# Nanobody design against Protein S100 from Percidae

Target, Protein S100: MSKLQTAMAILIEVFHSYSGKEGDKNKLNKSELKNLLKTELKIDGGDSREIEGMMRELDADRDGEVNFQEYVTLVAAMTMISNEFFQK

Starting nanobody, numbered sequentially along the chain: DVQLVESGGGLVQPGGSLRLSCAASGDIDITSLMGWYRQAPGKQRELVATIFLTWFPAYADSVKGRFTISRDNAKNTVYLQMNSLRPEDTAVYYCNARSVLRPGGGPNYWGQGTLVTVSS

Structure prediction before any mutation:
């Protein structure tokens, strides 16, 4: 597999390894999202208000959980933020 | 809608420290990307640091290890702690806020700037 195909496969695998633990196995609840961020990105911060605000902006169907599309949106935003420091 | 007011600029000797503040008023979204840009005389404005929420900072290579960005959601304020200042850090520093979660973006807000002069 190419580097990009590998990255996409890993992105998908990470989501499902956290969403598959409890509740709806195809969505991340608040706890699963916090665990994903802590484990995969070493983000041990963010109070309840920040996680809830992020879910509100991402959660198009307002069910209090994050689906795969919303997860990809968050990852894309963080990637684009990081990339701004590589474009001069 | 949103107003950004910078403070904390001034004159400092090389090796010194300053802490800039950017107070946001109005209906700023907690998920807005907050950041600092700077513009030296005769140069283009350059990105210095950003912070998404309170836990995702990013920095230009020229300031890594010397500058720290932080965010206080209760005060709607973003800080830039500048240590080990050098003459090349002399610039007007601008606070910025913008949306990063919406496709096509949202409003892009700028402050009026605060002058930092690093000189003996």
């Amino acid at each position: 597999m190419s580097k990009l195909q590998t990255a996409m496969a890993i992105l998908i695998e990470v989501f499902h390894s956290y969403s598959g633990k409890e509740g709806d196995k195809n969505k991340l609840n608040k706890s699963e999202l916090k665990n994903l961020l802590k484990t995969e990105l070493k983000i041990d911060g963010g109070d309840s208000r920040e996680i809830e605000g992020m879910m509100r902006e991402l959660d198009a169907d307002r069910d209090g959980e994050v689906n795969f599309q919303e997860y990809v949106t968050l990852v894309a935003a963080m990637t684009m933020i990081s990339n701004e420091f590589f474009q001069k | 809608d949103v107003q950004l007011v910078e403070s904390g600029g001034g004159l400092v000797q090389p090796g010194g420290s300053l802490r800039l503040s950017c107070a946001a008023s109005g209906d700023i979204d907690i998920t807005s990307l907050m950041g600092w840009y700077r513009q030296a005389p005769g140069k283009q404005r350059e990105l210095v640091a950003t912070i998404f929420l309170t836990w995702f900072p990013a920095y230009a290579d020229s300031v890594k290890g010397r500058f720290t960005i932080s965010r206080d959601n209760a005060k709607n304020t973003v800080y830039l702690q500048m240590n080990s200042l050098r003459p090349e850090d002399t610039a007007v520093y601008y606070c910025n806020a913008r949306s990063v979660l919406r496709p096509g973006g949202g409003p892009n807000y700028w402050g009026q700037g605060t002058l930092v002069t690093v000189s003996s």

All structures and outcomes here come from a prediction model, not from measurement, and real binding may differ.

## T54I and Y59F

In the binder's CDR2, T54 hydrogen-bonds to target E50, including through the backbone, while Y59 only grazes target F85. What happens when both lose their hydroxyl groups?

Result: The variant ranks far lower and has no reliable pose, so the starting design remains the current lead. Isoleucine cannot make threonine's side-chain hydrogen bond, a plausible cause, though the two changes are not separated.

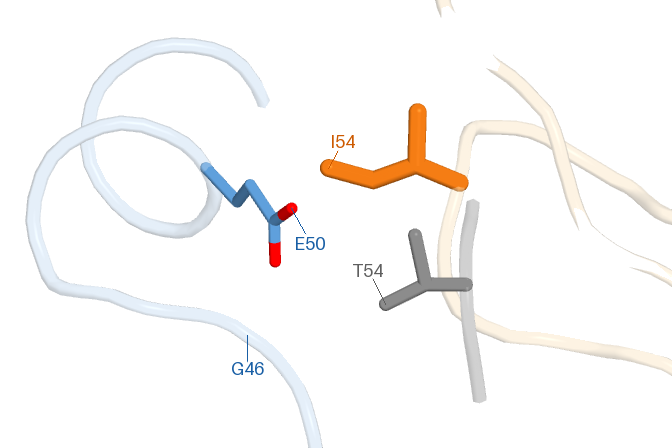
T54I near target G46 and E50, with the old side chain gray, the new one orange and target residues blue. The close-ups each come from a single predicted structure, whose polar contacts are dashed; the discussion ignores those that don't recur across predictions.

## F56L and Y59K

Binder F56, also in CDR2, rests against target M78 and I81. How does a smaller leucine fare there, together with lysine at the peripheral Y59?

Result: Predicted binding is improved, and this variant becomes the current lead. L56 keeps both partners, and K59 still only brushes F85. Binder W55 gains target E50 and I51, and binder N73 hydrogen-bonds to target D47, while a few contacts with target M54 and E57 fade. CDR2 may settle better, but neither change can be credited alone.

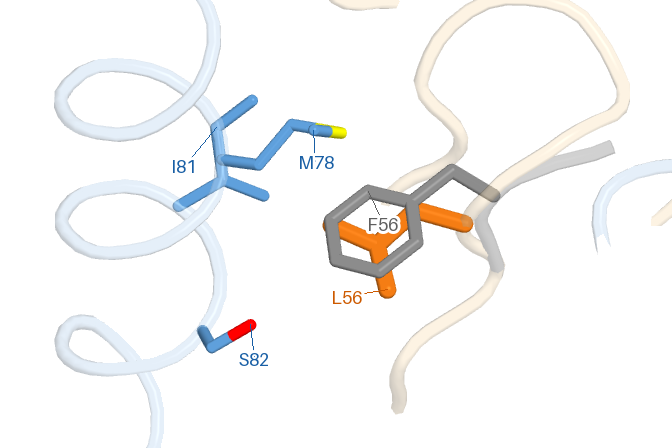
F56L beside target M78, I81 and S82.

## D29S

Binder D29, in CDR1, lies close to target E57, and both are negative. Does removing the binder's charge matter?

Result: The change is predicted to be harmless but no help, and it is not kept. S29 hardly reaches E57, and the repulsion it removes seems to cost little.

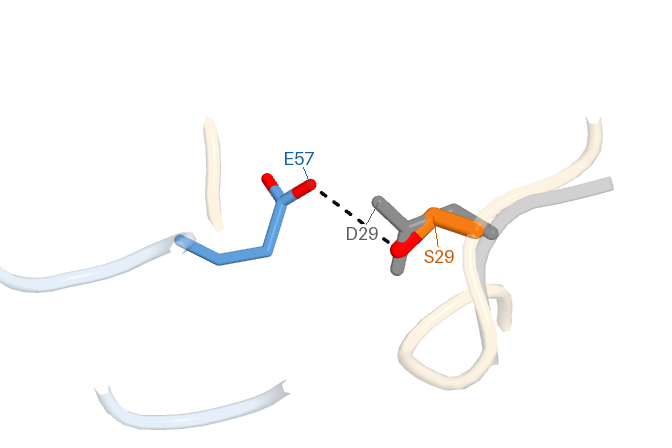
D29S near target E57.

## S99N and V100I

In the binder's CDR3, S99 skims target E57 and V100 sits against target I81. What if both grow slightly?

Result: The modelled interface deteriorates sharply, and the current lead stands. N99 stays marginal and I100 touches target A77 and I81. However, binder F52 trades target L74 and M78 for M54, and binder L56 loses I81. The added bulk may disturb CDR2's packing.

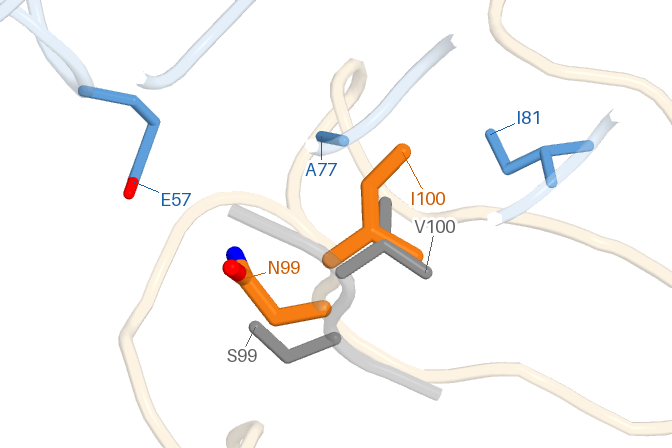
V100I and S99N with target E57, A77 and I81.

## W55F

Binder W55 in CDR2 contacts target L37, I43, E50, I51, M54 and L74, and hydrogen-bonds to E50. Can a smaller aromatic ring stand in?

Result: This is a much poorer predicted binder, with no dependable pose, and it is dropped. Phenylalanine lacks the indole's reach and its NH donor, so it probably neither fills this hydrophobic pocket nor satisfies E50.

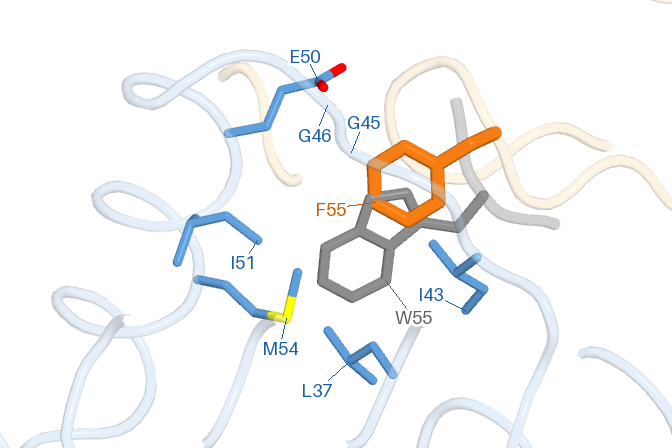
W55F among target L37, I43, E50, I51 and M54.

## T50F

Binder T50, at the start of CDR2, lies against target F85. What does a large aromatic side chain do here?

Result: The variant ranks far below the current lead and is set aside. F50 meets target I81 and E84 instead of F85, and binder F52 loses target L74. The ring seems too large to occupy threonine's place.

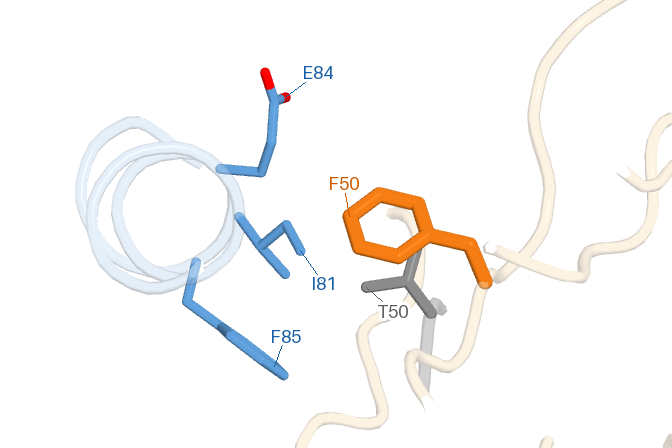
T50F with target I81, E84 and F85.

## L53P and S99V

Binder L53 in CDR2 leans on target E50, and S99 in CDR3 has only a glancing contact with target E57. How do proline and valine compare?

Result: The pair is predicted to be very harmful and is discarded. No credible pose emerges. Proline may distort the loop carrying T54 and W55, although S99V could also contribute.

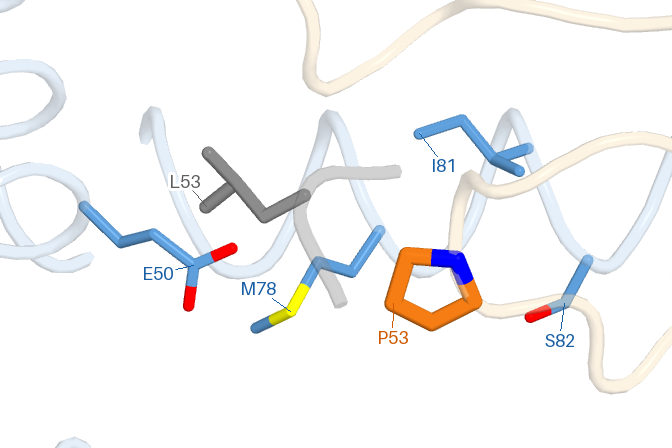
L53P, with the variant laid onto the earlier design's pose, and target E50, M78, I81 and S82.

## L56V and L101F

Binder L56 covers target M78 and I81, while L101 in CDR3 touches target E57, L58 and L74. What follows from shrinking the first and enlarging the second?

Result: Predicted binding is reduced, so neither change is kept. F101 adds target M54 and A77, but V56 has no stable contact. The pose shifts, and binder T54 loses its hydrogen bonds to target E50. The extra packing apparently fails to offset these losses.

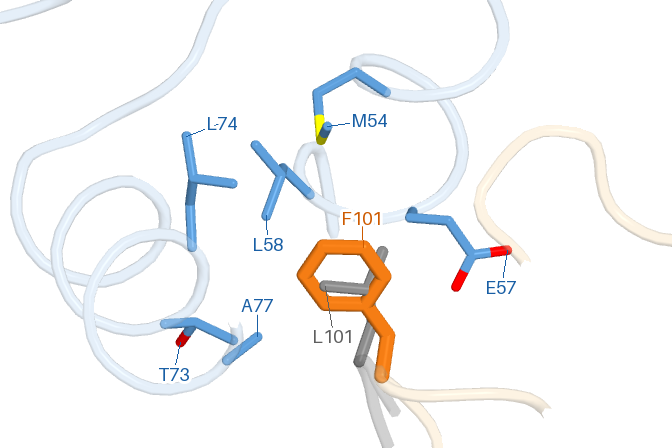
L101F among target M54, E57, L58, L74 and A77.

## L33E

Binder L33 in CDR1 packs against target I81. How does a negative side chain fare at this spot?

Result: The modelled interface deteriorates greatly, leaving the current lead in place. E33 still touches I81 but sits near target E84. A charge against a hydrophobic surface, beside another acid, is probably costly.

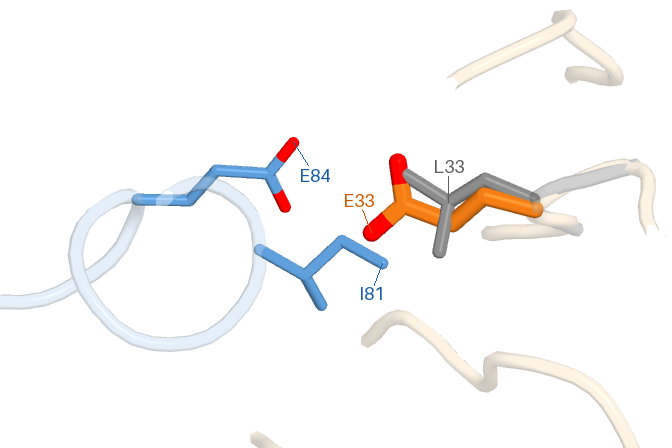
L33E beside target I81 and E84.

## I30Q and R102K

Binder I30 in CDR1 lies along target R49 and E50, and R102 in CDR3 forms a salt bridge with target E57. What do glutamine and lysine make of these positions?

Result: The variant ranks much lower and is not adopted. Q30 has no lasting contact and K102 scarcely reaches E57, which now hydrogen-bonds to binder S32 and S99. Either the lost packing or the lost salt bridge could be responsible.

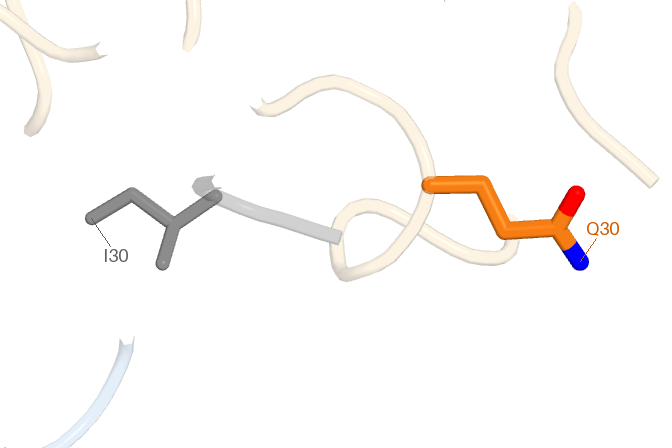
I30Q, with the old binder laid onto the new pose and no target residue close enough to draw.

## L101N

Binder L101 nestles against target E57, L58 and L74. Can polar asparagine, of similar size, take its place?

Result: Predicted binding is greatly reduced, and leucine stays. The model finds no convincing pose. An amide probably suits the two target leucines poorly, suggesting that this position needs a hydrophobic side chain.

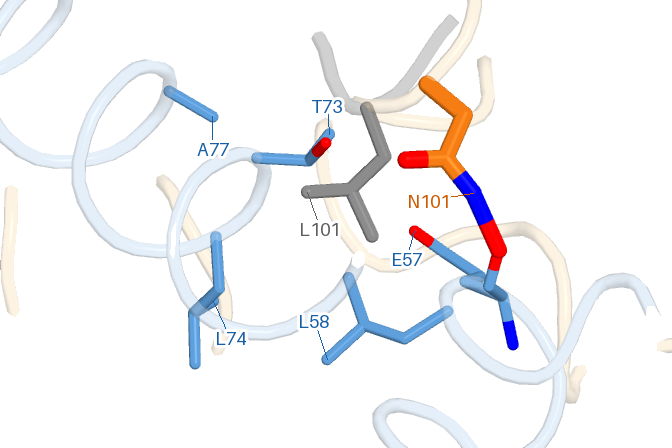
L101N with target E57, L58, L74 and A77.

## D29S and R98Y

Binder D29 sits near the like-charged target E57, and R98 in CDR3 makes a salt bridge with target E84. What if both become uncharged?

Result: This is a poorer predicted binder, so the current lead holds. S29 now hydrogen-bonds to E57, but Y98 finds no consistent partner. Since D29S alone makes little difference, losing the salt bridge is the likelier cause.

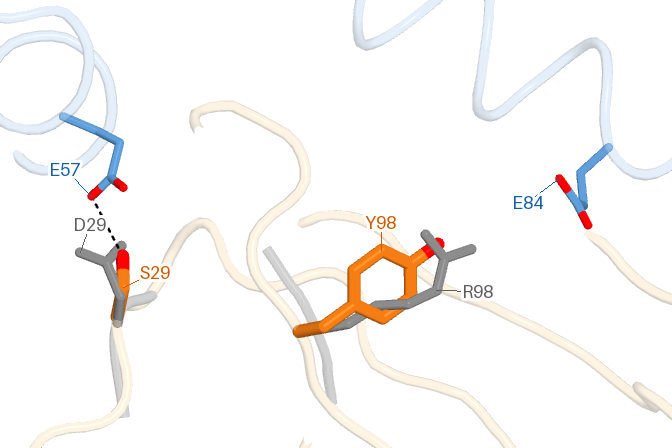
D29S and R98Y with target E57 and E84.

## L53H

Binder L53 rests on target E50. What does histidine, a polar ring, do next to that acid?

Result: The change is predicted to be strongly harmful and is not retained. There is no trustworthy pose, so contacts cannot explain the loss. With the earlier proline variant, it suggests that leucine helps this part of CDR2 fit.

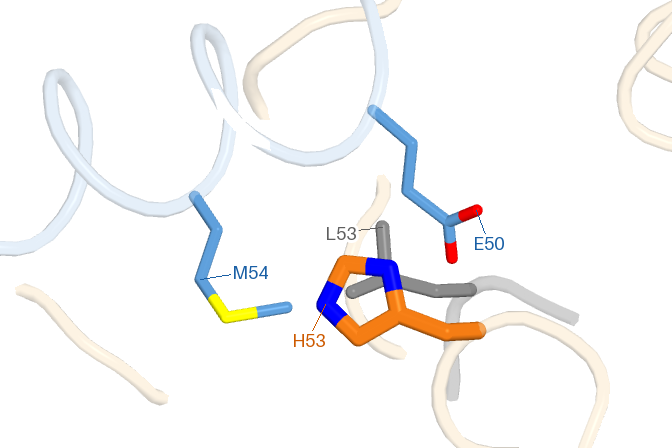
L53H near target E50 and M54.

## A58L

Binder A58 in CDR2 touches only target F85. How does a longer hydrophobic side chain fare?

Result: The modelled interface improves, and this variant becomes the current lead. The new leucine reaches target I81, S82 and F85, although binder A60 loses F85. It likely covers helix surface that alanine leaves open.

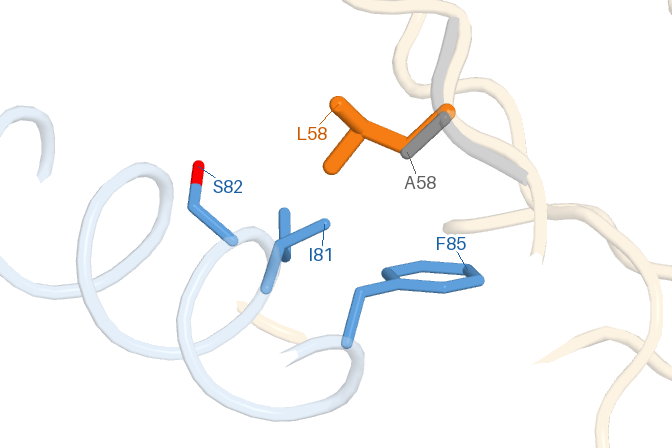
A58L against target I81, S82 and F85.

## D29K

Binder D29 still faces the negative target E57. What does reversing its charge do?

Result: The variant ranks far lower and is left behind. K29 forms no salt bridge and only grazes E57. Binder I30 loses target R49 and E50, and binder T31 loses target M54. As serine is tolerated here, the trouble is probably lysine unsettling CDR1 rather than the missing acid.

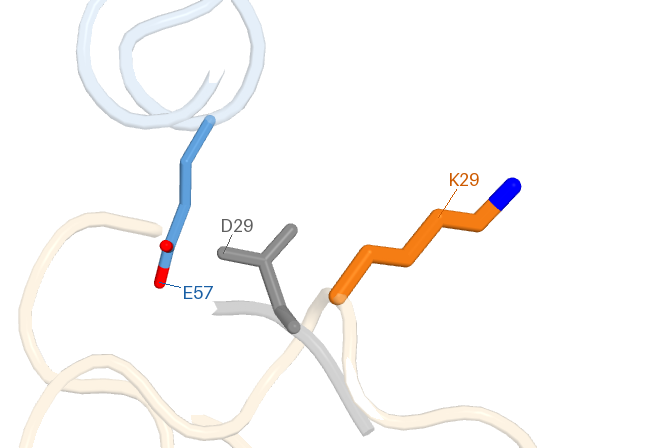
D29K near target E57.

## L33F

Binder L33 contacts target I81. What if it stays hydrophobic but becomes larger and aromatic?

Result: Predicted binding falls steeply, no well-defined pose remains, and the change is rejected. The ring may crowd the interface. Together with L33E, this suggests that both size and hydrophobicity matter here.

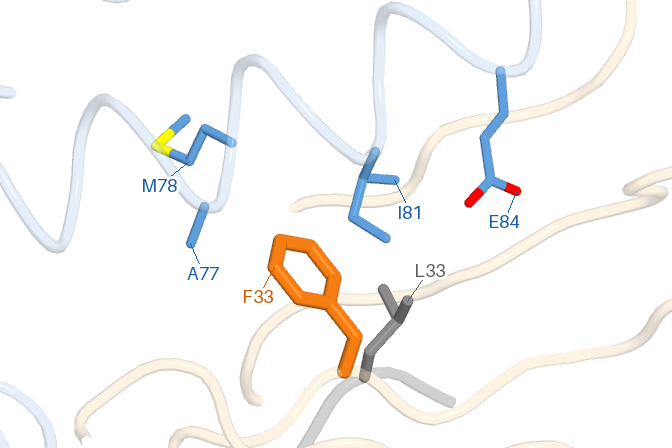
L33F with target A77, M78, I81 and E84.

## The best design

The best design carries F56L, A58L and Y59K. It ranks far above the start, and its predicted interface is moderately confident.

Final sequence: DVQLVESGGGLVQPGGSLRLSCAASGDIDITSLMGWYRQAPGKQRELVATIFLTWLPLKADSVKGRFTISRDNAKNTVYLQMNSLRPEDTAVYYCNARSVLRPGGGPNYWGQGTLVTVSS

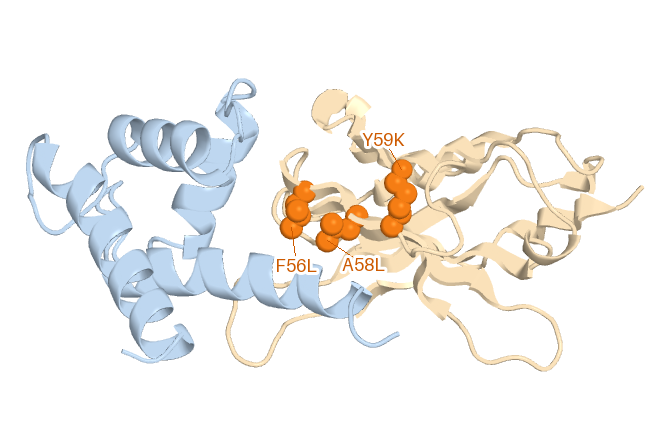
The whole final complex, with the target pale blue, the binder pale orange and side chains that differ from the start as orange spheres.

## What this target wants from a binder

The predictions favor closely fitted hydrophobic side chains on the target's helices. Binder position 55 needs tryptophan for the pocket around target L37, I43, I51 and M54. Binder F52 and leucines at 33, 56 and 58 cover the stretch from target L74 to F85, while binder L101 meets target L58 and L74. Leucine at binder 53 and a small residue at binder 50 are also preferred.

Among polar contacts, the predictions favor keeping binder T54 hydrogen-bonded to target E50, and binder R98 and R102 paired with target E84 and E57, though these residues are only tested in double changes. Binder position 29 accepts aspartate or serine.

They disfavor aromatic bulk at binder 33 or 50, charged or polar replacements at 33, 53 or 101, and lysine at 29. Extra size pays off at binder 58, where there appears to be room, but added contacts tend not to help when existing CDR2 contacts are lost.